A binder that lies along a helix has to cover hydrophobic side chains while accommodating the polar and charged ones between them. Burying a leucine pays, but stripping water from an asparagine or arginine costs energy unless something replaces it. That is the problem at this site on an ArpU family phage transcriptional regulator from Paenibacillaceae, shown here as what may be a single domain.

Target: MALAWDRYEGQVELFPVATVEEIRAAKSLLSRYRRMQSVVEDIERNGLDGIAPKALARYNAYKLKLQRTDRAIRLIQNEEIRRMIELRYINGLSYTTTVERFYWHRSTVDRKINRGIEAVANTLQMWE

Starting binder, a nanobody of 116 residues: EVQLVESGGGQVETGGSLRLSCQASGSNAGKYNPAWFRQRPGKEREFVATIVNVDDIKTYGSSVKGRFTISRDNAKSTVYLQMNSLKPEDTAVYYCYAYLDDDDSWGQGTQVTVSS

Here is the predicted structure of the unmutated complex.
């Protein structure tokens, strides 16, 4: 592991891990996924004709964030955790509905979802 | 900040081709995403093309898709708009636009005139 800020930062760590702030950012990004997707889809459905310059900037920023988030989710190794993240944040199921889809106690689903968010954060920070 | 300078405009006959250039300079010039807009006589500026630097994703306005191609040369901090099969309706001032987060900048514009 490289010892640069964007490659590797902890000498006691076996591999780079996201900070608390990066995990919080990943959760925020996941929570906004469906709103960003709706904006992108609306613009693409209507086309870019007549798009204002600032709206173009937002469209491309959202599209890039969605792409990176999709890739980070695909890289979650545990299939069940990946599915929980998809249901919760991509399909937009409520927390309660998501828990009902699995044969685990609520606290176990909480822990697995949190692990999924951490995995997304770890992947996203590697691309920063 | 980024400063943008367009070049390559001029007069061309219907069916002809032109290549516009936009050279970027200044701090963070390589991080900005380029776009082309144009302003036809009596109209507002309208979107022509953009390329997102990270993934090289290219998007075009419907009236130019298939005829225009946006590209870039990172070593020269320059973005290009190759305009083929030009029509009189393409007559406009073409502007380079650069954006990154909340920052944006415009070039001065270059005139393209397509004669019958």

All structures and binding outcomes here are computer predictions, and none has been measured. Numbering runs sequentially along each chain, not by an antibody scheme.

The site runs from a target loop holding L48, D49 and I51 onto a helical stretch from P53 to R71. The binder's framework residues F37, F47 and W106 cover the end near the loop, while its CDR2 and CDR3 loops meet the helix. Changes are always in the binder, and each trial modifies the best design so far, called the baseline.

Trial 1 is V52S+Y97M. The binder's V52, in CDR2, rests on target N60, while its Y97, in CDR3, packs on target P53 and hydrogen-bonds to that residue's backbone. Here is what the pair is predicted to do: it lowers affinity. No reliable pose emerges, so the new contacts are unknown. Losing a ring that can stack on proline is a plausible cost, though V52S may contribute.

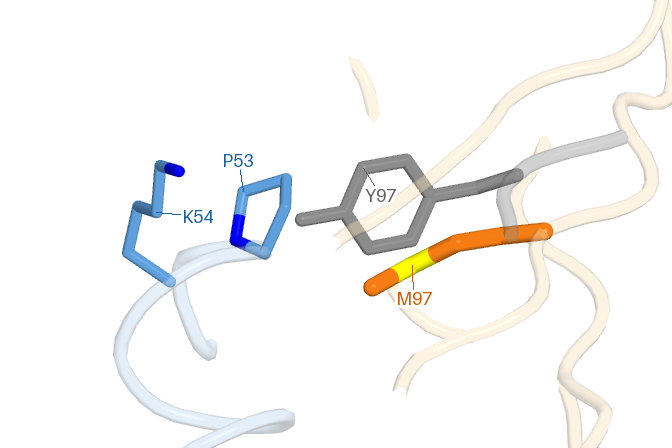
Y97M beside target P53 and K54, with the old side chain gray, the new one orange and target residues blue, as in all the close-ups. In every panel, a dashed line is a polar contact in that particular model; the text goes by what most predictions agree on, which may be fewer bonds.

Trial 2 is V54F+T59E+Y97Q. In CDR2, V54 touches target L64 and T59 touches target L48, while Y97 lies on target P53. It seems from the prediction that this variant binds far less strongly than the baseline. Its placement is uncertain. Glutamate and glutamine would be poor partners for leucine and proline, and phenylalanine may be too bulky.

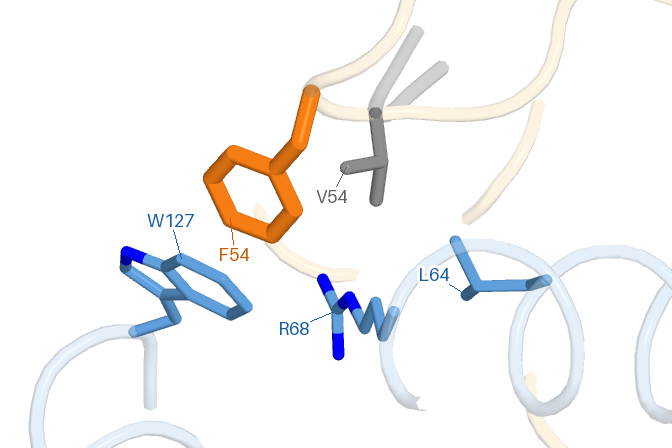
V54F with target L64, R68 and W127.

Trial 3 is T50S+D55S+Y97V+D102T. The binder's T50, in CDR2, packs on target L56 and its Y97 on target P53, while D55 and D102 only graze target Q67 and K54, respectively. Following these changes, the target is expected to be bound worse. The pose is again unresolved, but smaller side chains at 50 and 97 could leave hydrophobic surface uncovered.

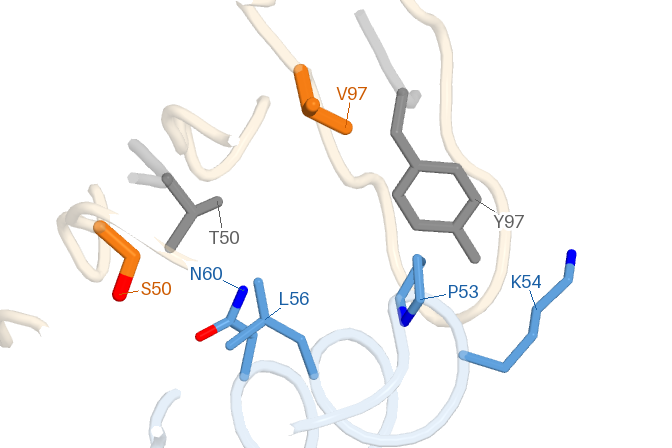
T50S and Y97V with target P53, K54, L56 and N60.

Trial 4 is T50N+Y99E. T50 contacts target L56, and Y99, in CDR3, spans target L56, A57 and N60, hydrogen-bonding to the last. The predicted binding verdict: worsened. There is no trustworthy geometry to inspect, although an amide and a carboxylate would both be costly to bury against leucine and alanine.

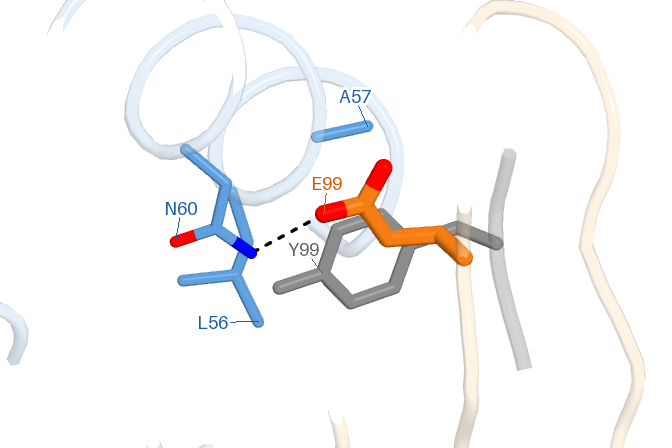
Y99E with target L56, A57 and N60.

Trial 5 is T50R+V52N+Y99L+D104G. T50, V52 and Y99 together cover target L56, A57 and N60, and D104 in CDR3 forms a salt bridge with target K54. These changes leave a much weaker predicted binder. It has no dependable pose. A long, charged arginine in threonine's place is one suspect among several.

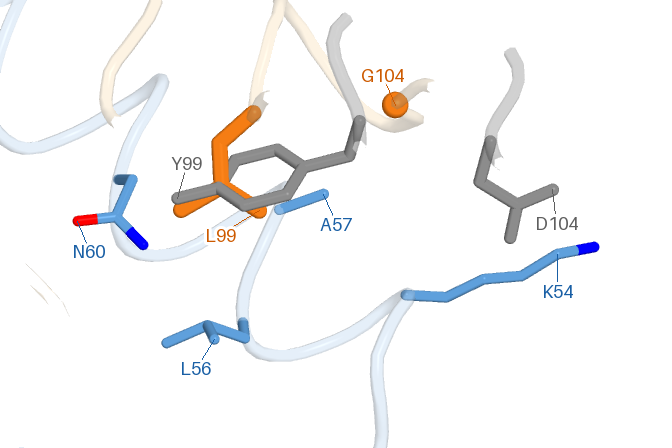
Y99L and D104G with target K54, L56, A57 and N60.

Trial 6 is V52H+D55Q+Y99V. V52 meets target N60, D55 brushes target Q67, and Y99 lies across target L56, A57 and N60. Here is the computed effect: affinity stays about the same, so the baseline stands. H52 reaches target N60 and L64, Q55 also meets L64, and V99 keeps only target A57. The binder's T50 now hydrogen-bonds to target N60, while its D104 loses the salt bridge. Gains may be offsetting losses, and the ring at 99 appears replaceable in this setting.

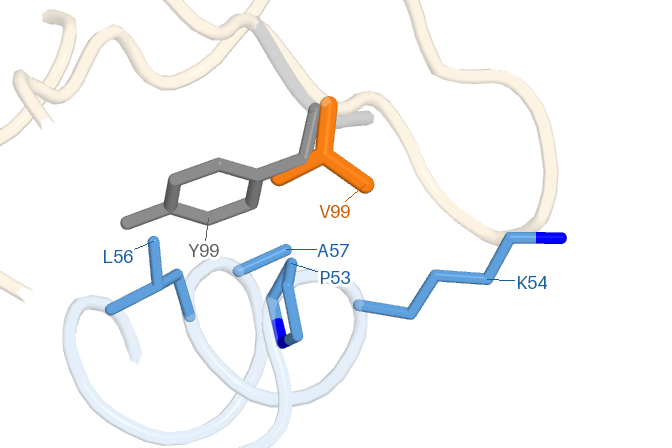
Y99V with target P53, K54, L56 and A57, the old binder laid onto the new pose.

Trial 7 is Y32F+N33F+D104E. Y32 and N33, in CDR1, have no lasting contact with the target, and D104 pairs with target K54. In the model, this variant seems to bind more strongly, and it becomes the baseline. F33 packs on target N60, A61 and L64, whereas F32 stays out of contact and E104 only skims target P53 and K54. Elsewhere, the binder's T50 takes over from Y99 in hydrogen-bonding to target N60, V52 reaches target L64, and D55 pairs with target R71. The likeliest gain is the new ring, since a small alanine on a helix leaves room for a flat side chain, but no change is tested alone.

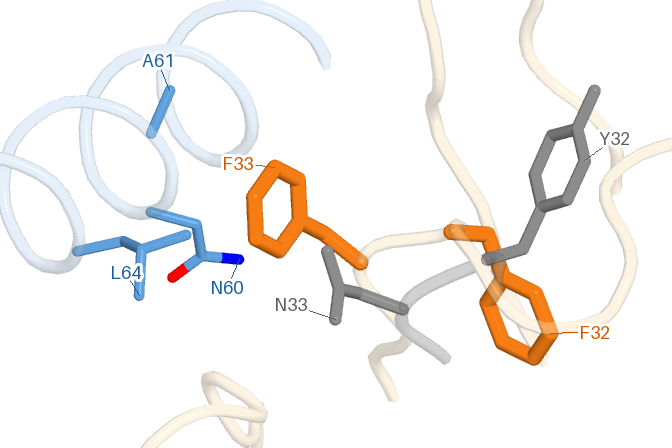
N33F and Y32F with target N60, A61 and L64.

Trial 8 is D55A+D103T+E104D. D55 packs against and hydrogen-bonds to target Q67 and forms a salt bridge with target R71. D103 has no regular partner, and E104 skims target P53 and K54. Following these changes, the target is predicted to be bound about as well, and the baseline is kept. A55 loses the polar contacts, T103 makes none, and D104 just brushes target K54. Exposed salt bridges often add little because water already satisfies both charges, which may be the case here.

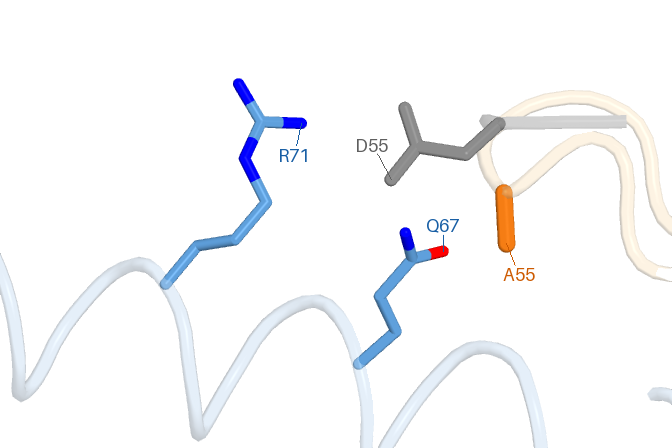
D55A with target Q67 and R71.

Trial 9 is G30S+P34M+V54S+D103N. Of the old residues only V54 has steady contacts, with target L64 and R68. The modelled binding verdict: improved, and all four changes enter the baseline. S54 touches those residues only lightly, and S30, M34 and N103 stay off the target. The contacts do not explain the gain. Replacing glycine and proline could alter the shape of CDR1, but that is conjecture.

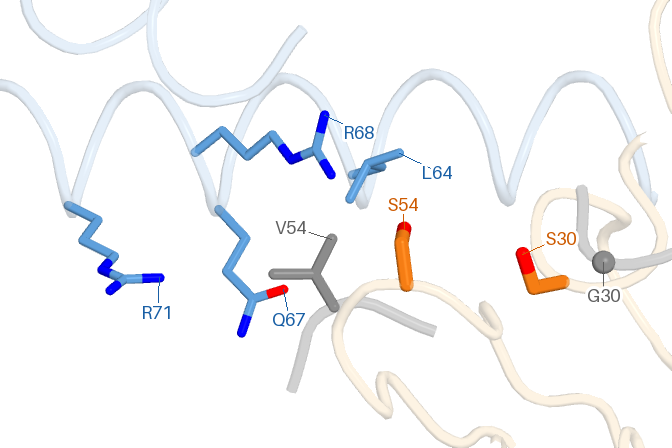
V54S and G30S with target L64, Q67, R68 and R71.

Trial 10 is T50I+S54Q+I57E. T50 packs on target L56 and hydrogen-bonds to target N60, S54 grazes target L64 and R68, and I57, in CDR2, lies against target K63, L64 and Q67. The combination leaves a weaker binder in the prediction. I50 keeps the packing but cannot form the hydrogen bond, Q54 loses touch, and V52 comes away from the helix. E57 gains a salt bridge to target K63 and a hydrogen bond to target Q67, yet sits near the like charge of target E44. The new polar contacts apparently fail to repay what is lost.

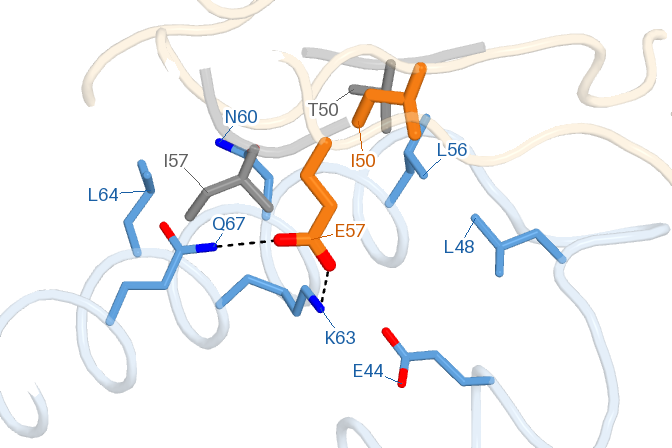
I57E and T50I with target E44, L48, L56, N60, K63, L64 and Q67.

Trial 11 is S54A+I57L. S54 lightly contacts target L64 and R68, and I57 covers target K63, L64 and Q67. Here is what these changes do to predicted affinity: very little, so neither is kept. A54 grazes target Q67, and L57 packs on target K63 and Q67. Lysine and glutamine have hydrocarbon stems, which leucine probably covers about as well as isoleucine does.

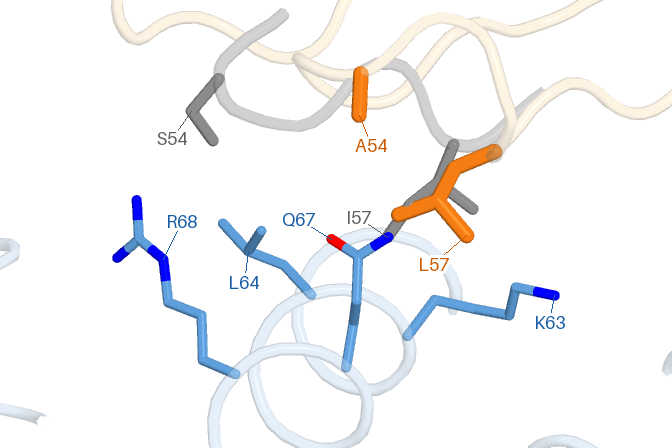
I57L and S54A with target K63, L64, Q67 and R68.

Trial 12 is V52L+T59R+E104S. V52 packs on target N60 and L64, T59 on target L48, and E104 brushes target K54. The variant seems, by computation, to bind less strongly than the baseline. L52 retains only target N60, and S104 has no partner. R59 keeps target L48, pairs with target E44 and hydrogen-bonds to target Y59, but it approaches target K63, with which the binder's I57 loses contact. Because target E44 and K63 are both nearby, a charge of either sign may meet repulsion as well as attraction.

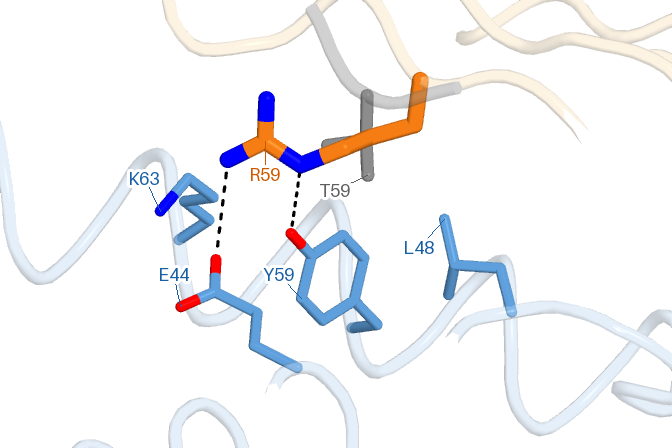
T59R with target E44, L48, Y59 and K63.

Trial 13 is V52P+S54L+T59G+Y97L. V52 rests on target N60 and L64, S54 grazes target L64 and R68, T59 covers target L48, and Y97 covers target P53. Following these changes, the target should be bound worse, according to the model. P52 and G59 keep only faint contacts, L54 has none, and L97 still packs on target P53. Thinner packing by CDR2 is a reasonable explanation, though leucine may also be an imperfect substitute for the ring at 97.

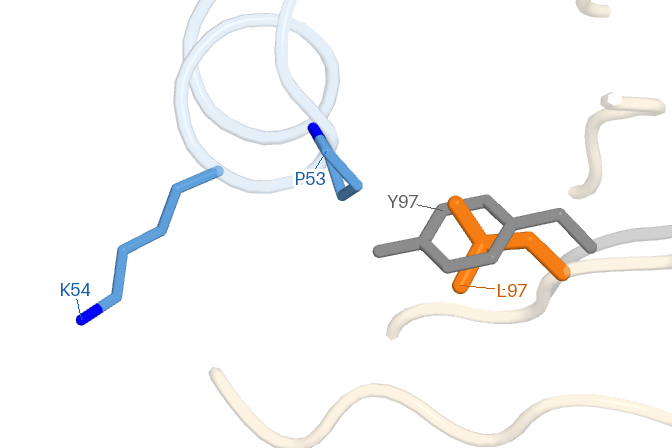
Y97L with target P53 and K54.

Trial 14 is F33N+A35P+T50R+I57T. F33 lies on target A57, N60 and A61, and A35 just reaches target L56. T50 engages target L56 and N60, and I57 covers target K63, L64 and Q67. The computed binding verdict: greatly worsened. No convincing pose is found. Removing the ring, inserting a proline and crowding the interface with arginine could each do harm.

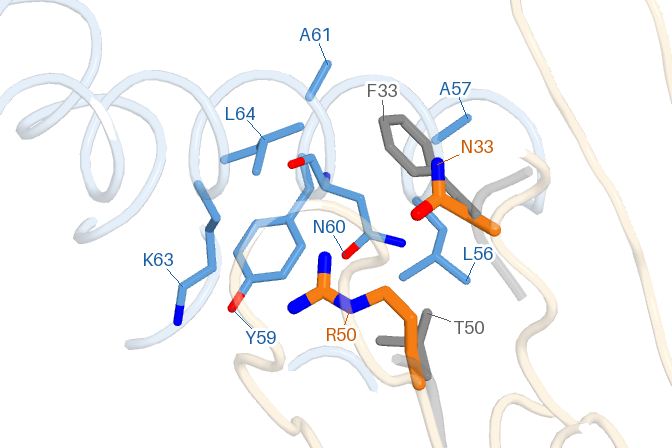
T50R and F33N with target L56, A57, Y59, N60, A61, K63 and L64, the variant laid onto the earlier design's pose.

Trial 15 is F33Y+D55R+T59H+Y97M. F33 covers target A57, N60 and A61, while D55 packs on target L64 and Q67 and pairs with target R68. T59 and Y97 meet target L48 and P53, respectively. This set leaves a far weaker binder, as modelled. Y33 loses target A57 and R55 makes no stable contact, although H59 adds a hydrogen bond to target Y59 and M97 stays on target P53. Since alanine was tolerated at 55, repulsion from the target's arginines is a likelier cost than the missing salt bridge. The changes at 33 and 97 may add to it.

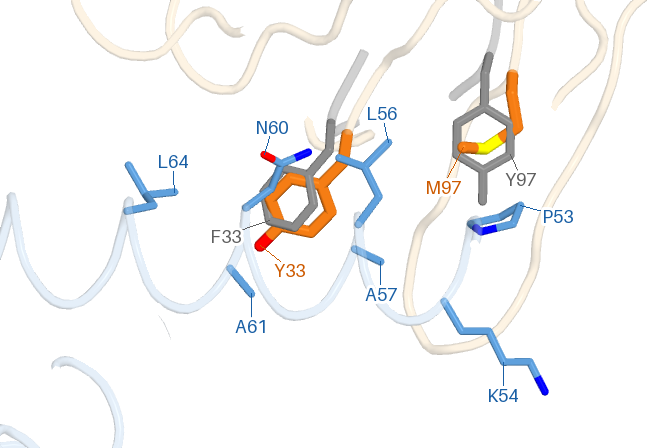
F33Y and Y97M with target P53, K54, L56, A57, N60, A61 and L64.

Trial 16 is S54T+I57L. S54 sits at the edge of target L64 and R68, and I57 packs on target K63, L64 and Q67. Here is the predicted effect: affinity is essentially unchanged, and so is the baseline. T54 makes no lasting contact, while L57 preserves isoleucine's partners. Both positions appear to accept conservative replacements.

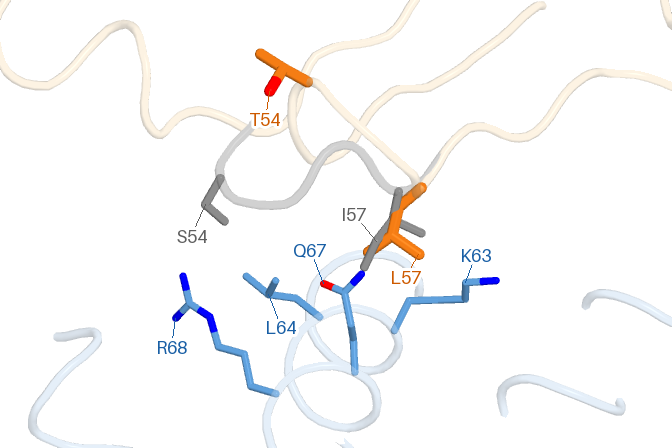
I57L and S54T with target K63, L64, Q67 and R68.

Trial 17 is K31I+L100Y. Neither K31 in CDR1 nor L100 in CDR3 has a steady contact with the target. It seems that this variant binds far more strongly in the prediction, and it becomes the baseline. I31 and Y100 do not touch the target either, but the binder's F32 now packs on target N60 and A61. Its E46 also comes near the like charge of target D49. The changes may act indirectly, by settling CDR1 against the helix, though their shares cannot be separated.

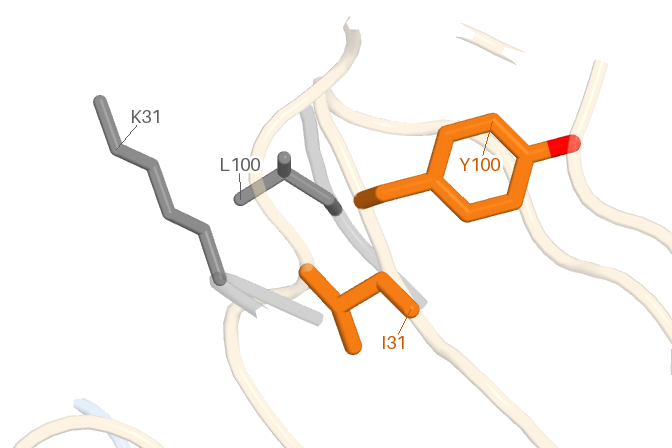
K31I and L100Y, with the old binder laid onto the new pose and no target residue close enough to draw.

This design is the best overall, with a confidently modelled interface and predicted binding far stronger than at the start. It carries G30S+K31I+Y32F+N33F+P34M+V54S+L100Y+D103N+D104E.

Final binder: EVQLVESGGGQVETGGSLRLSCQASGSNASIFFMAWFRQRPGKEREFVATIVNSDDIKTYGSSVKGRFTISRDNAKSTVYLQMNSLKPEDTAVYYCYAYYDDNESWGQGTQVTVSS

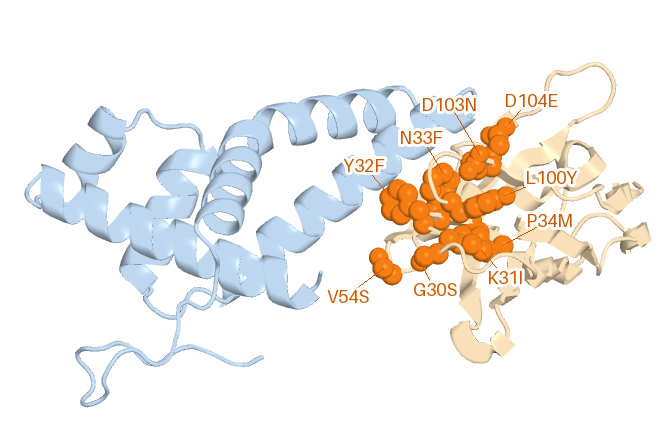
The final complex, with the target pale blue, the binder pale orange and side chains that differ from the start as orange spheres.

For this target, the predictions favor aromatic cover along the helix. The binder's F32 and F33 lie over the stretch from target L56 to L64, and its F37, F47, Y97 and W106 cover the patch formed by target L48, I51, P53 and L56. Every variant that replaces Y97 is predicted to bind worse, although always alongside other changes.

In CDR2 they favor compact, uncharged side chains: threonine at 50 to pack on target L56 and hydrogen-bond to target N60, valine at 52, a small residue at 54, isoleucine or leucine at 57, and threonine at 59 against target L48 and Y59. Aspartate at 55 suits target R68 and R71, though it appears dispensable.

They disfavor variants with arginine at binder positions 50 or 55, or with new charges at 57 or 59, even where a salt bridge forms. Noncontacting loop residues also deserve attention, since changing 31 and 100 together brings a large predicted gain without either touching the target.